A binder for the damage-inducible protein DinB from Paenibacillus faced a problem of mixed chemistry. The largely helical site set greasy and aromatic side chains, which favor burial, among polar groups that need partners when water is displaced.

The target sequence was: MNILTSQYEMIKRTRESLFRMCETMSPAAYLQTANALGGESIRNLHVHVTDCYRVWLGVRGLGRSIPKLKPESIRDVQEMRALFAKTDLLVDDFLHKFKDNWDADIQASWMSETAELSELWLFTHCTTHEFHHRGQITKIARLLGTIPPKMNLSKIK

The starting design, a 67-residue minibinder, was: SEEDRDYAEGAAARFLFSANNGHFPILPVIVDMLTKEQVEYFLEAVKEMTDNPKIIELAEEAVRKRR

In silico complex, binder last:
């Protein structure tokens, strides 16, 4: 198992805590958009996380034809779980295609050219994007009176 | 901006997650993706999230080597 596959498995484990938080919310709160929330909802931000994986890893990385998803087609947390499960299969395919070349010497080469387009860069972009939106989702949940889980802590250390 | 701070906080969490799990090769990639304004918020967030001097040193080194 390469280092990126290990990272993704751990990311998925911490994602479960966010799903469970969302399941404690009313369906209306999960879907709520409001000007005070910048016009975003937790559902929309959740879909945005999967959009990044689908576009950058699926279309760009694997060359697949993946239709755009309207956020409104995801109506509850169980549908969101199913969308992530499909997205995880795509990420697994990307990581399988991708061989582990991540030592420090390769890193220096990536920084000096089109490193942003490498498989490492694409994966890092999408997973950092997910953590960004997890932060936004937890901030919205707090505004709606929900106590978010601690997802930034390492489970291994 | 507040949006830059939010993104940088997410990047700091991603950085700590990787550092704590021994995923060191990804660390400079995370930092290289940040804008100059985001980098400042990123270092602040790392220092708030951990007291571990080795992790803070890794973050500062990644920032120094950032392009």
């Amino acid at each position: 198992m390469n280092i990126l596959t290990s990272q993704y498995e751990m990311i998925k484990r911490t994602r479960e805590s966010l799903f469970r938080m969302c399941e404690t919310m009313s369906p209306a709160a999960y879907l709520q958009t409001a000007n005070a929330l910048g016009g975003e909802s937790i559902r929309n931000l959740h879909v945005h996380v999967t959009d990044c994986y689908r576009v950058w890893l699926g279309v760009r990385g694997l060359g697949r034809s993946i239709p755009k998803l309207k956020p409104e087609s995801i109506r509850d947390v169980q549908e969101m779980r199913a969308l992530f499960a499909k997205t995880d299969l795509l990420v697994d395919d990307f990581l399988h295609k991708f061989k582990d070349n991540w030592d420090a010497d390769i890193q220096a080469s990536w920084m000096s050219e089109t490193a942003e387009l490498s498989e490492l860069w694409l994966f890092t972009h999408c997973t950092t994007h997910e953590f960004h939106h997890r932060g936004q989702i937890t901030k919205i949940a707090r505004l709606l009176g929900t106590i978010p889980p601690k997802m930034n802590l390492s489970k291994i250390k | 901006s507040e949006e830059d701070r939010d993104y940088a906080e997410g990047a700091a969490a991603r950085f700590l997650f990787s550092a704590n799990n021994g995923h060191f090769p990804i660390l400079p990639v995370i930092v290289d993706m940040l804008t100059k304004e985001q980098v400042e918020y990123f270092l602040e967030a790392v220092k708030e999230m951990t007291d571990n001097p080795k992790i803070i040193e890794l973050a500062e080194e990644a920032v120094r080597k950032r392009r």

No affinity was measured; all structures and binding outcomes here are computed predictions.

In the binder's first helix, Asp6 formed a salt bridge with target Lys139, Arg14 hydrogen-bonded to target Gln7 and Thr127, and Phe17 lay against target Met10, Ile11 and Phe131. In its second helix, Ile26, Val29 and Met33 covered the target's stretch from Leu120 to His125. Each mutant carried swaps in the current lead, the best binder design up to that point.

## Mutant 1

Pro25 to Ala left predicted binding essentially unchanged, and the swap was not kept. In the second helix, proline had rested against target Ile3 and Trp102, whereas alanine only grazed target Gln107. Binder His23 gained a contact with target Met10, which may have offset the loss.

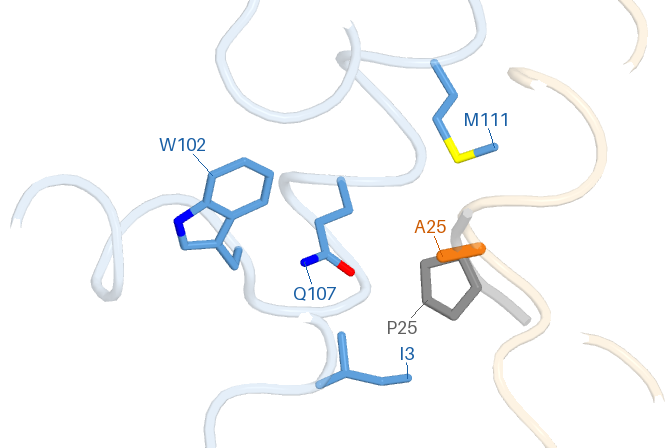
Pro25 to Ala, with the old side chain gray, the new one orange, and target Ile3, Trp102, Gln107 and Met111 blue. These views use one predicted model apiece and draw its polar contacts as dashes; the text counts only contacts that most of the models share.

## Mutant 2

With Ser18 to Leu and Ile26 to Leu together, computed binding went down sharply. Ser18, in the first helix, had brushed target Gln7, while Ile26 had met target Phe123 and Thr124. The mutant could not be placed reliably, and neither swap could be blamed alone.

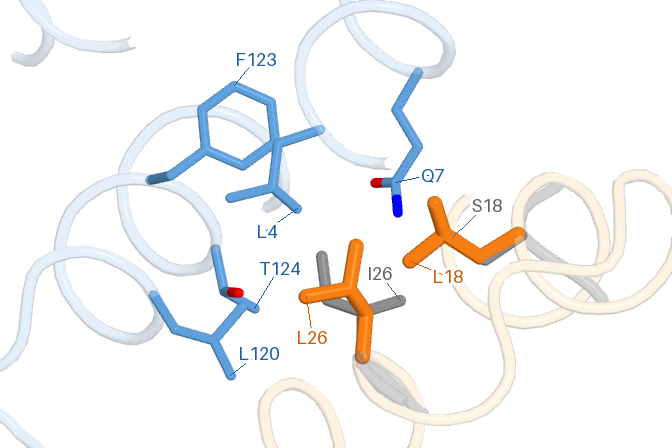
Ser18 to Leu and Ile26 to Leu, near target Gln7, Phe123 and Thr124.

## Mutant 3

Pro28 to Ile ranked worse. This proline had made no lasting contact with the target, and the mutant's placement was uncertain, so contacts did not explain the result. Proline restricts the backbone and may have helped shape the second helix.

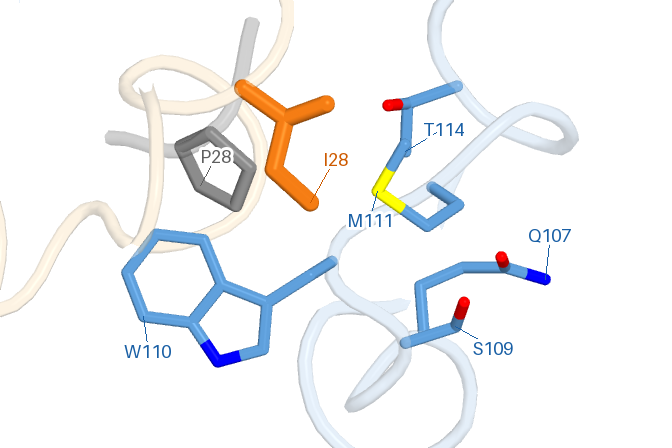
Pro28 to Ile, with target Gln107, Trp110 and Met111.

## Mutant 4

Tyr7 to Thr greatly decreased predicted affinity. The tyrosine, in the first helix, had leaned on target His132, and no dependable complex emerged without it. A short, branched threonine probably could not replace the ring's reach and flat surface.

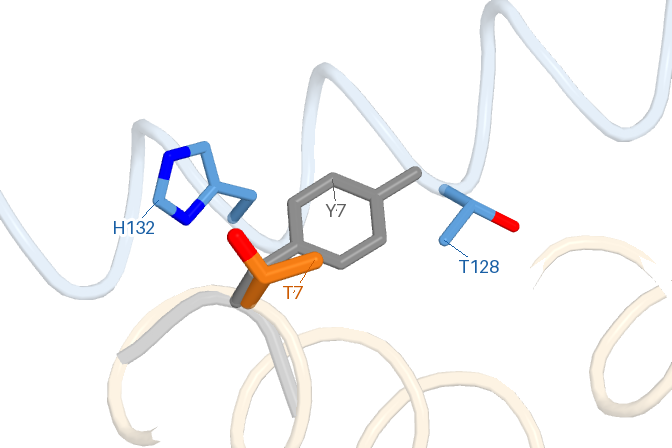
Tyr7 to Thr, beside target Thr128 and His132.

## Mutant 5

The Met33 to Tyr mutant was predicted to bind far worse. Methionine had fitted against target Trp121, Thr124 and His125, but the mutant found no convincing position. A rigid ring may have been unable to follow a surface that suited a flexible chain.

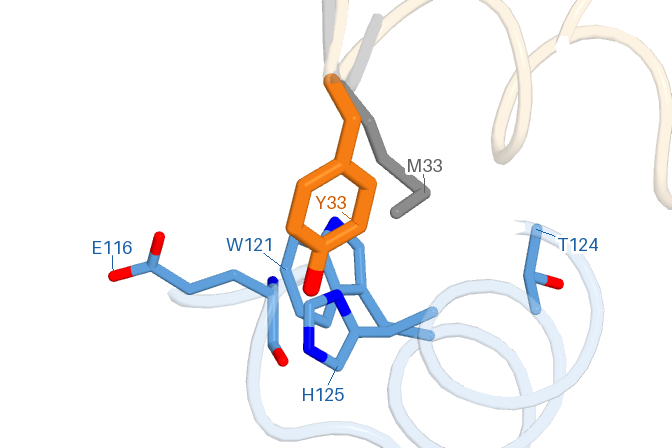
Met33 to Tyr, with target Trp121, Thr124 and His125.

## Mutant 6

Combining Ile30 to Gln with Met33 to Leu strongly reduced predicted binding. Ile30, in the second helix, had only skimmed target Thr124 and Thr128, next to the methionine's patch. Added polarity at 30 or branching at 33 could have been responsible, but the model was too uncertain to show new contacts.

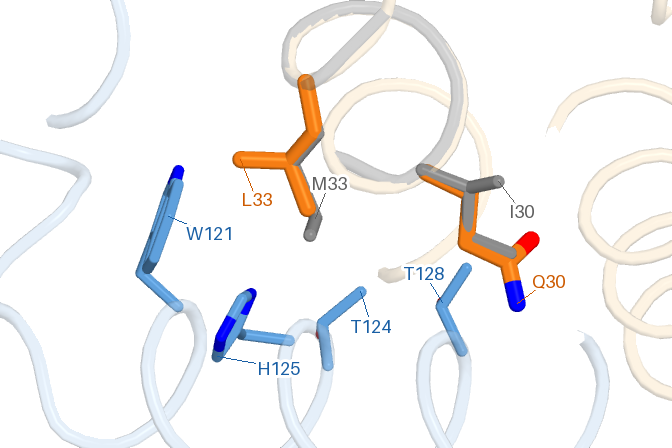
Ile30 to Gln and Met33 to Leu, near target Trp121, Thr124, His125 and Thr128.

## Mutant 7

Ala13 to Glu improved predicted binding, and this mutant became the current lead. Both side chains reached from the first helix to target Phe131, and binder Phe17 gained a contact with target Gln7. Glutamate's methylenes may have offered the ring more surface while its charge stayed in water; no new salt bridge accounted for the gain.

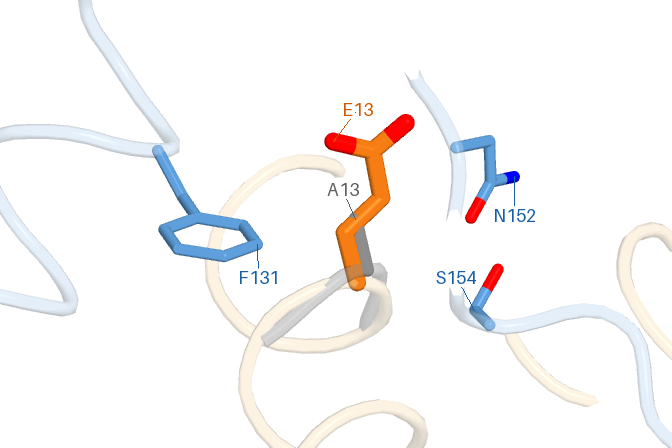
Ala13 to Glu, beside target Phe131, Asn152 and Ser154.

## Mutant 8

Asn20 to Gln with His23 to Leu ranked far below the new lead. Asn20, in the first helix, had hydrogen-bonded to the backbone of target Ser154. His23, in the following loop, had touched target Ile3 and Ser6 and hydrogen-bonded to target Gln7. Either swap could have cost a polar link, although the mutant gave no trustworthy structure to check.

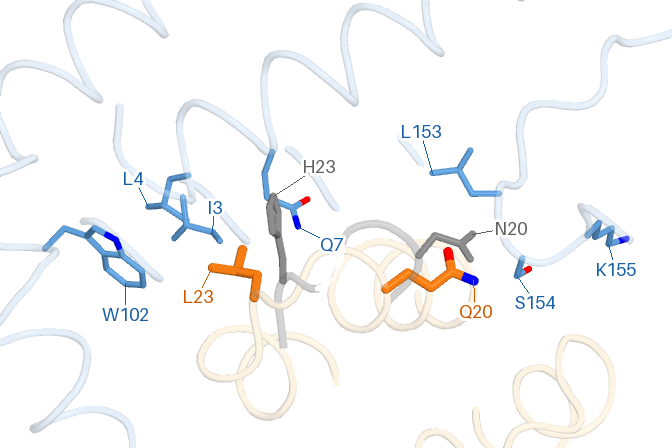
Asn20 to Gln and His23 to Leu, with target Ile3, Gln7 and Ser154.

## Mutant 9

Predicted affinity decreased steeply when Tyr7 to Ser accompanied His23 to Asn. The swaps removed the rings that had met target His132 and target Ile3, Ser6 and Gln7, leaving no well-defined complex. Serine plausibly shared threonine's shortcoming at position 7, so the effect of Asn23 remained unknown.

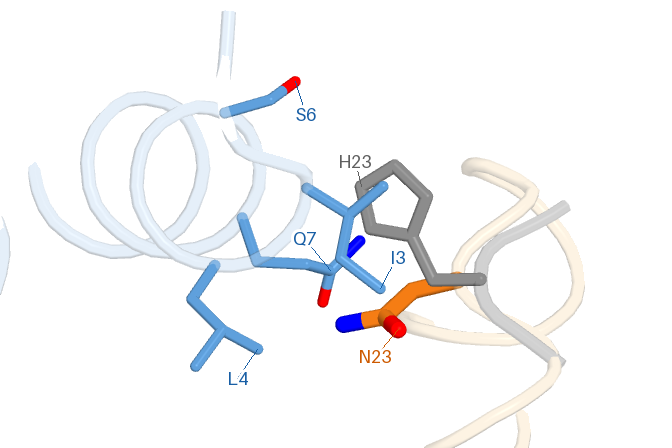
His23 to Asn, near target Ile3, Leu4, Ser6 and Gln7.

## Mutant 10

Asn20 to Gln alone ranked about level with the current lead, which was retained. The longer amide lost the hydrogen bond to target Ser154 and made only glancing contact there and at target Leu153. That bond therefore seemed dispensable, pointing to His23 to Leu as the likelier liability in mutant 8.

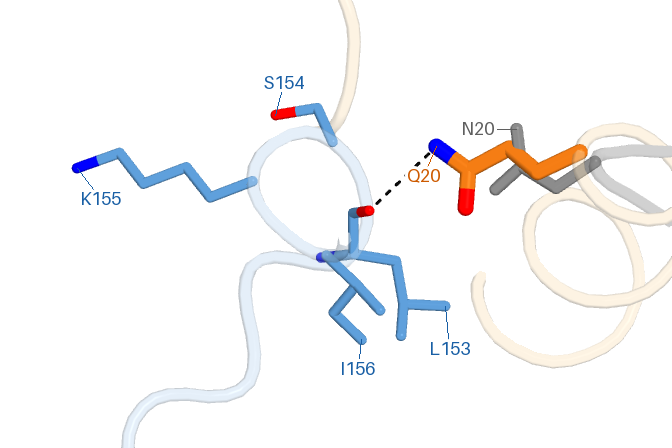
Asn20 to Gln, beside target Leu153, Ser154, Lys155 and Ile156.

## Mutant 11

Pro25 to Phe plus Ile26 to Tyr sent computed binding far down. In the current lead, Pro25 met target Ile3 and Trp102, and Ile26 now lay against target Leu4 and Gln7. Adjacent aromatic rings may have overcrowded this corner, but their arrangement could not be modelled with confidence.

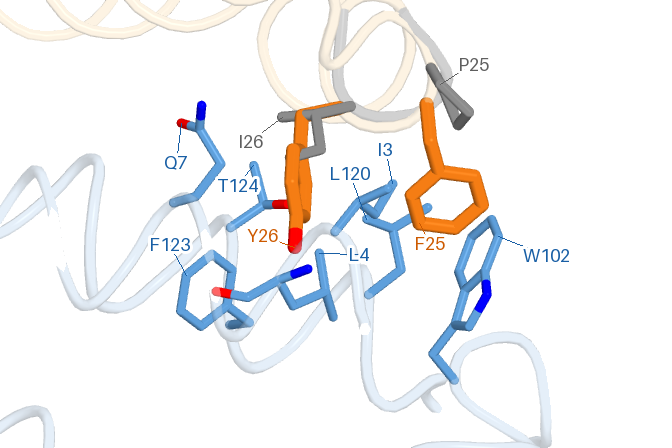
Pro25 to Phe and Ile26 to Tyr, with target Ile3, Leu4, Gln7 and Trp102.

## Mutant 12

A mutant carrying Gly10 to Val and Asp51 to Ile was predicted to bind much worse. Gly10, in the first helix, had lightly touched target Phe131 and His132, as loop residue Asp51 had target Ile156. No reliable complex resulted. Valine may have lacked room, though the lost aspartate could also have mattered.

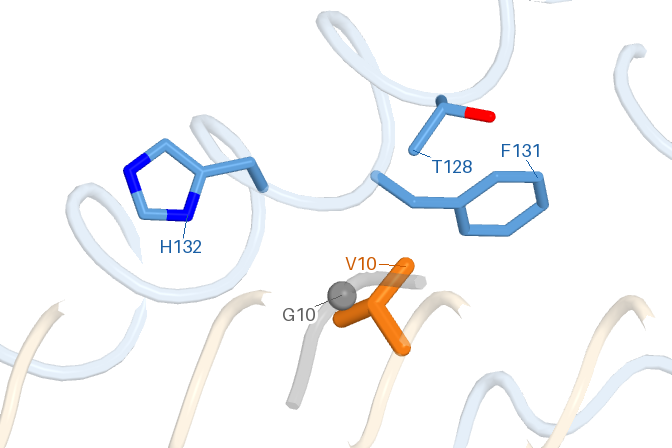
Gly10 to Val, near target Thr128, Phe131 and His132.

## Mutant 13

Predicted binding was greatly reduced by Met33 to Lys. Methionine's packing against target Trp121, Thr124 and His125 gave way to an uncertain placement. Lysine is also long and flexible, so the cost of burying its charge was a likely cause.

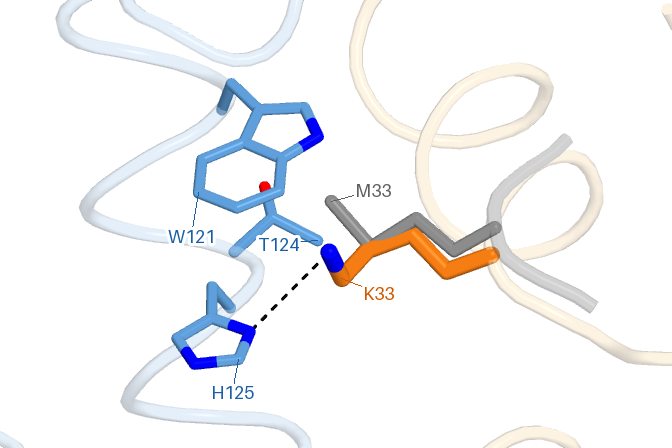
Met33 to Lys, beside target Trp121, Thr124 and His125.

## Mutant 14

With Phe17 to Leu and Ile26 to Leu together, computed binding went up sharply, and both swaps joined Glu13 in the current lead. Leu17 kept the ring's contacts with target Met10, Ile11, Phe131 and Leu153, but exchanged target Gln7 for Thr14. Leu26 added target Ile3 to Leu4 and Gln7.

Elsewhere, binder Tyr7 reached target Thr128, Arg14 reached target Ile11, and Asn21 hydrogen-bonded to the backbone of target Ile156. Binder Arg14 lost its hydrogen bond to target Gln7, while Pro25 and Val29 left target Trp102 and Trp121, respectively. The leucines perhaps let both helices seat better, but neither earned the credit alone. Leu26 had also appeared in mutant 2, suggesting that the trouble there lay with Leu18 or the combination.

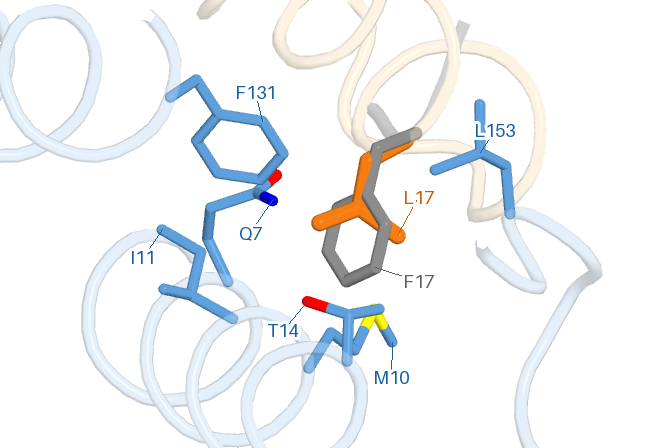
Phe17 to Leu, among target Met10, Ile11, Thr14, Phe131 and Leu153.

## Mutant 15

Tyr7 to Trp made little difference to predicted affinity and was not carried forward. Tryptophan kept target Thr128 and His132, added target His125 and His129, and made a backbone hydrogen bond with target His132. An aromatic ring apparently sufficed here, and extra contacts brought no evident advantage.

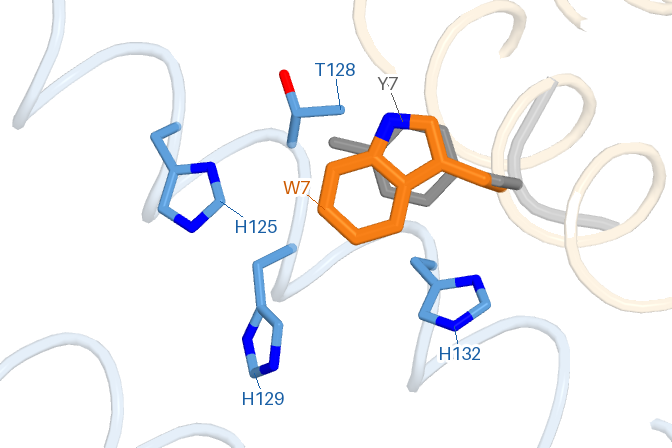
Tyr7 to Trp, with target His125, Thr128, His129 and His132.

## Mutant 16

Arg14 to Trp with Leu26 to Ile ranked far worse. Tryptophan retained arginine's contacts with target Gln7, Ile11, Thr127 and Phe131, including the Thr127 hydrogen bond, and added target Thr128. Ile26 gave up target Ile3 and Leu4 for Thr124.

Binder Pro25 and Val29 regained target Trp102 and Trp121, but Leu17 lost target Ile11, and target Trp110 lost both its packing with binder Val29 and its hydrogen bond to binder Asp32. The helices may have shifted unfavorably, through either swap or both.

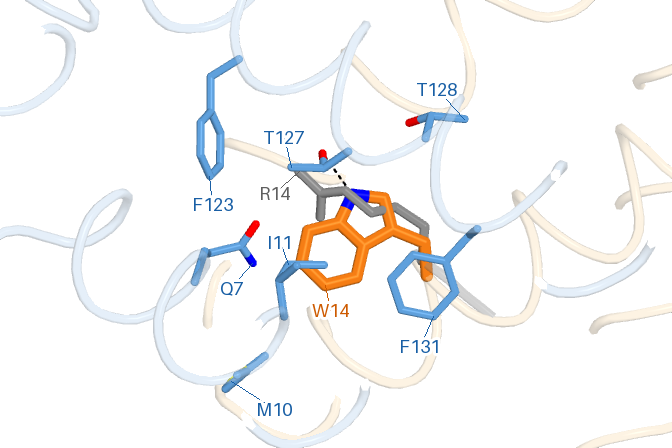
Arg14 to Trp, near target Gln7, Ile11, Thr127, Thr128 and Phe131.

## The resulting design

Mutant 14 was the best overall and was predicted to bind far better than the start, carrying Ala13 to Glu, Phe17 to Leu and Ile26 to Leu.

Its sequence was: SEEDRDYAEGAAERFLLSANNGHFPLLPVIVDMLTKEQVEYFLEAVKEMTDNPKIIELAEEAVRKRR

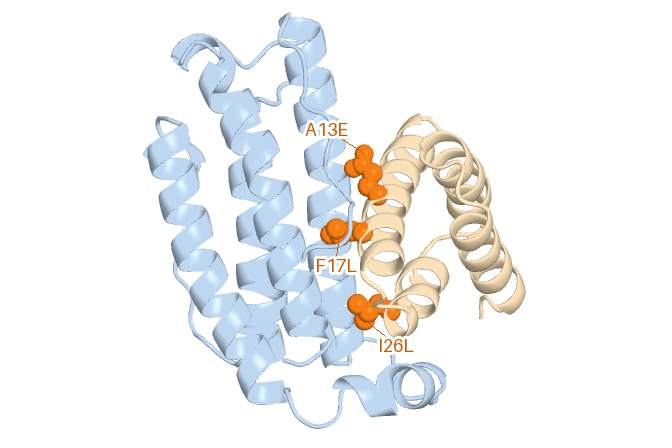
The final complex, with the target pale blue, the binder pale orange, and the changed side chains Glu13, Leu17 and Leu26 as orange spheres.

The predictions favored a nonpolar core to the interface: binder Leu17 against target Met10, Ile11 and Phe131, paired with Leu26 against target Ile3 and Leu4, and a flexible, uncharged Met33 beside target Trp121. They also favored an aromatic ring at binder position 7, facing target His132, and glutamate over alanine at 13. Around these, the confidently modelled interface used binder Arg14 and His23 for hydrogen bonds to target Thr127, Ser6 and Gln7, and binder Asp6 and Glu9, never varied, for salt bridges to target Lys139.

The clearest things to avoid in the binder were a small polar residue at 7, tyrosine or lysine at 33, and isoleucine in place of Pro28. Added bulk at 10, 18, or 25 and 26 together, and replacement of Arg14 or His23, were also disfavored in the predictions, though only on the evidence of paired swaps.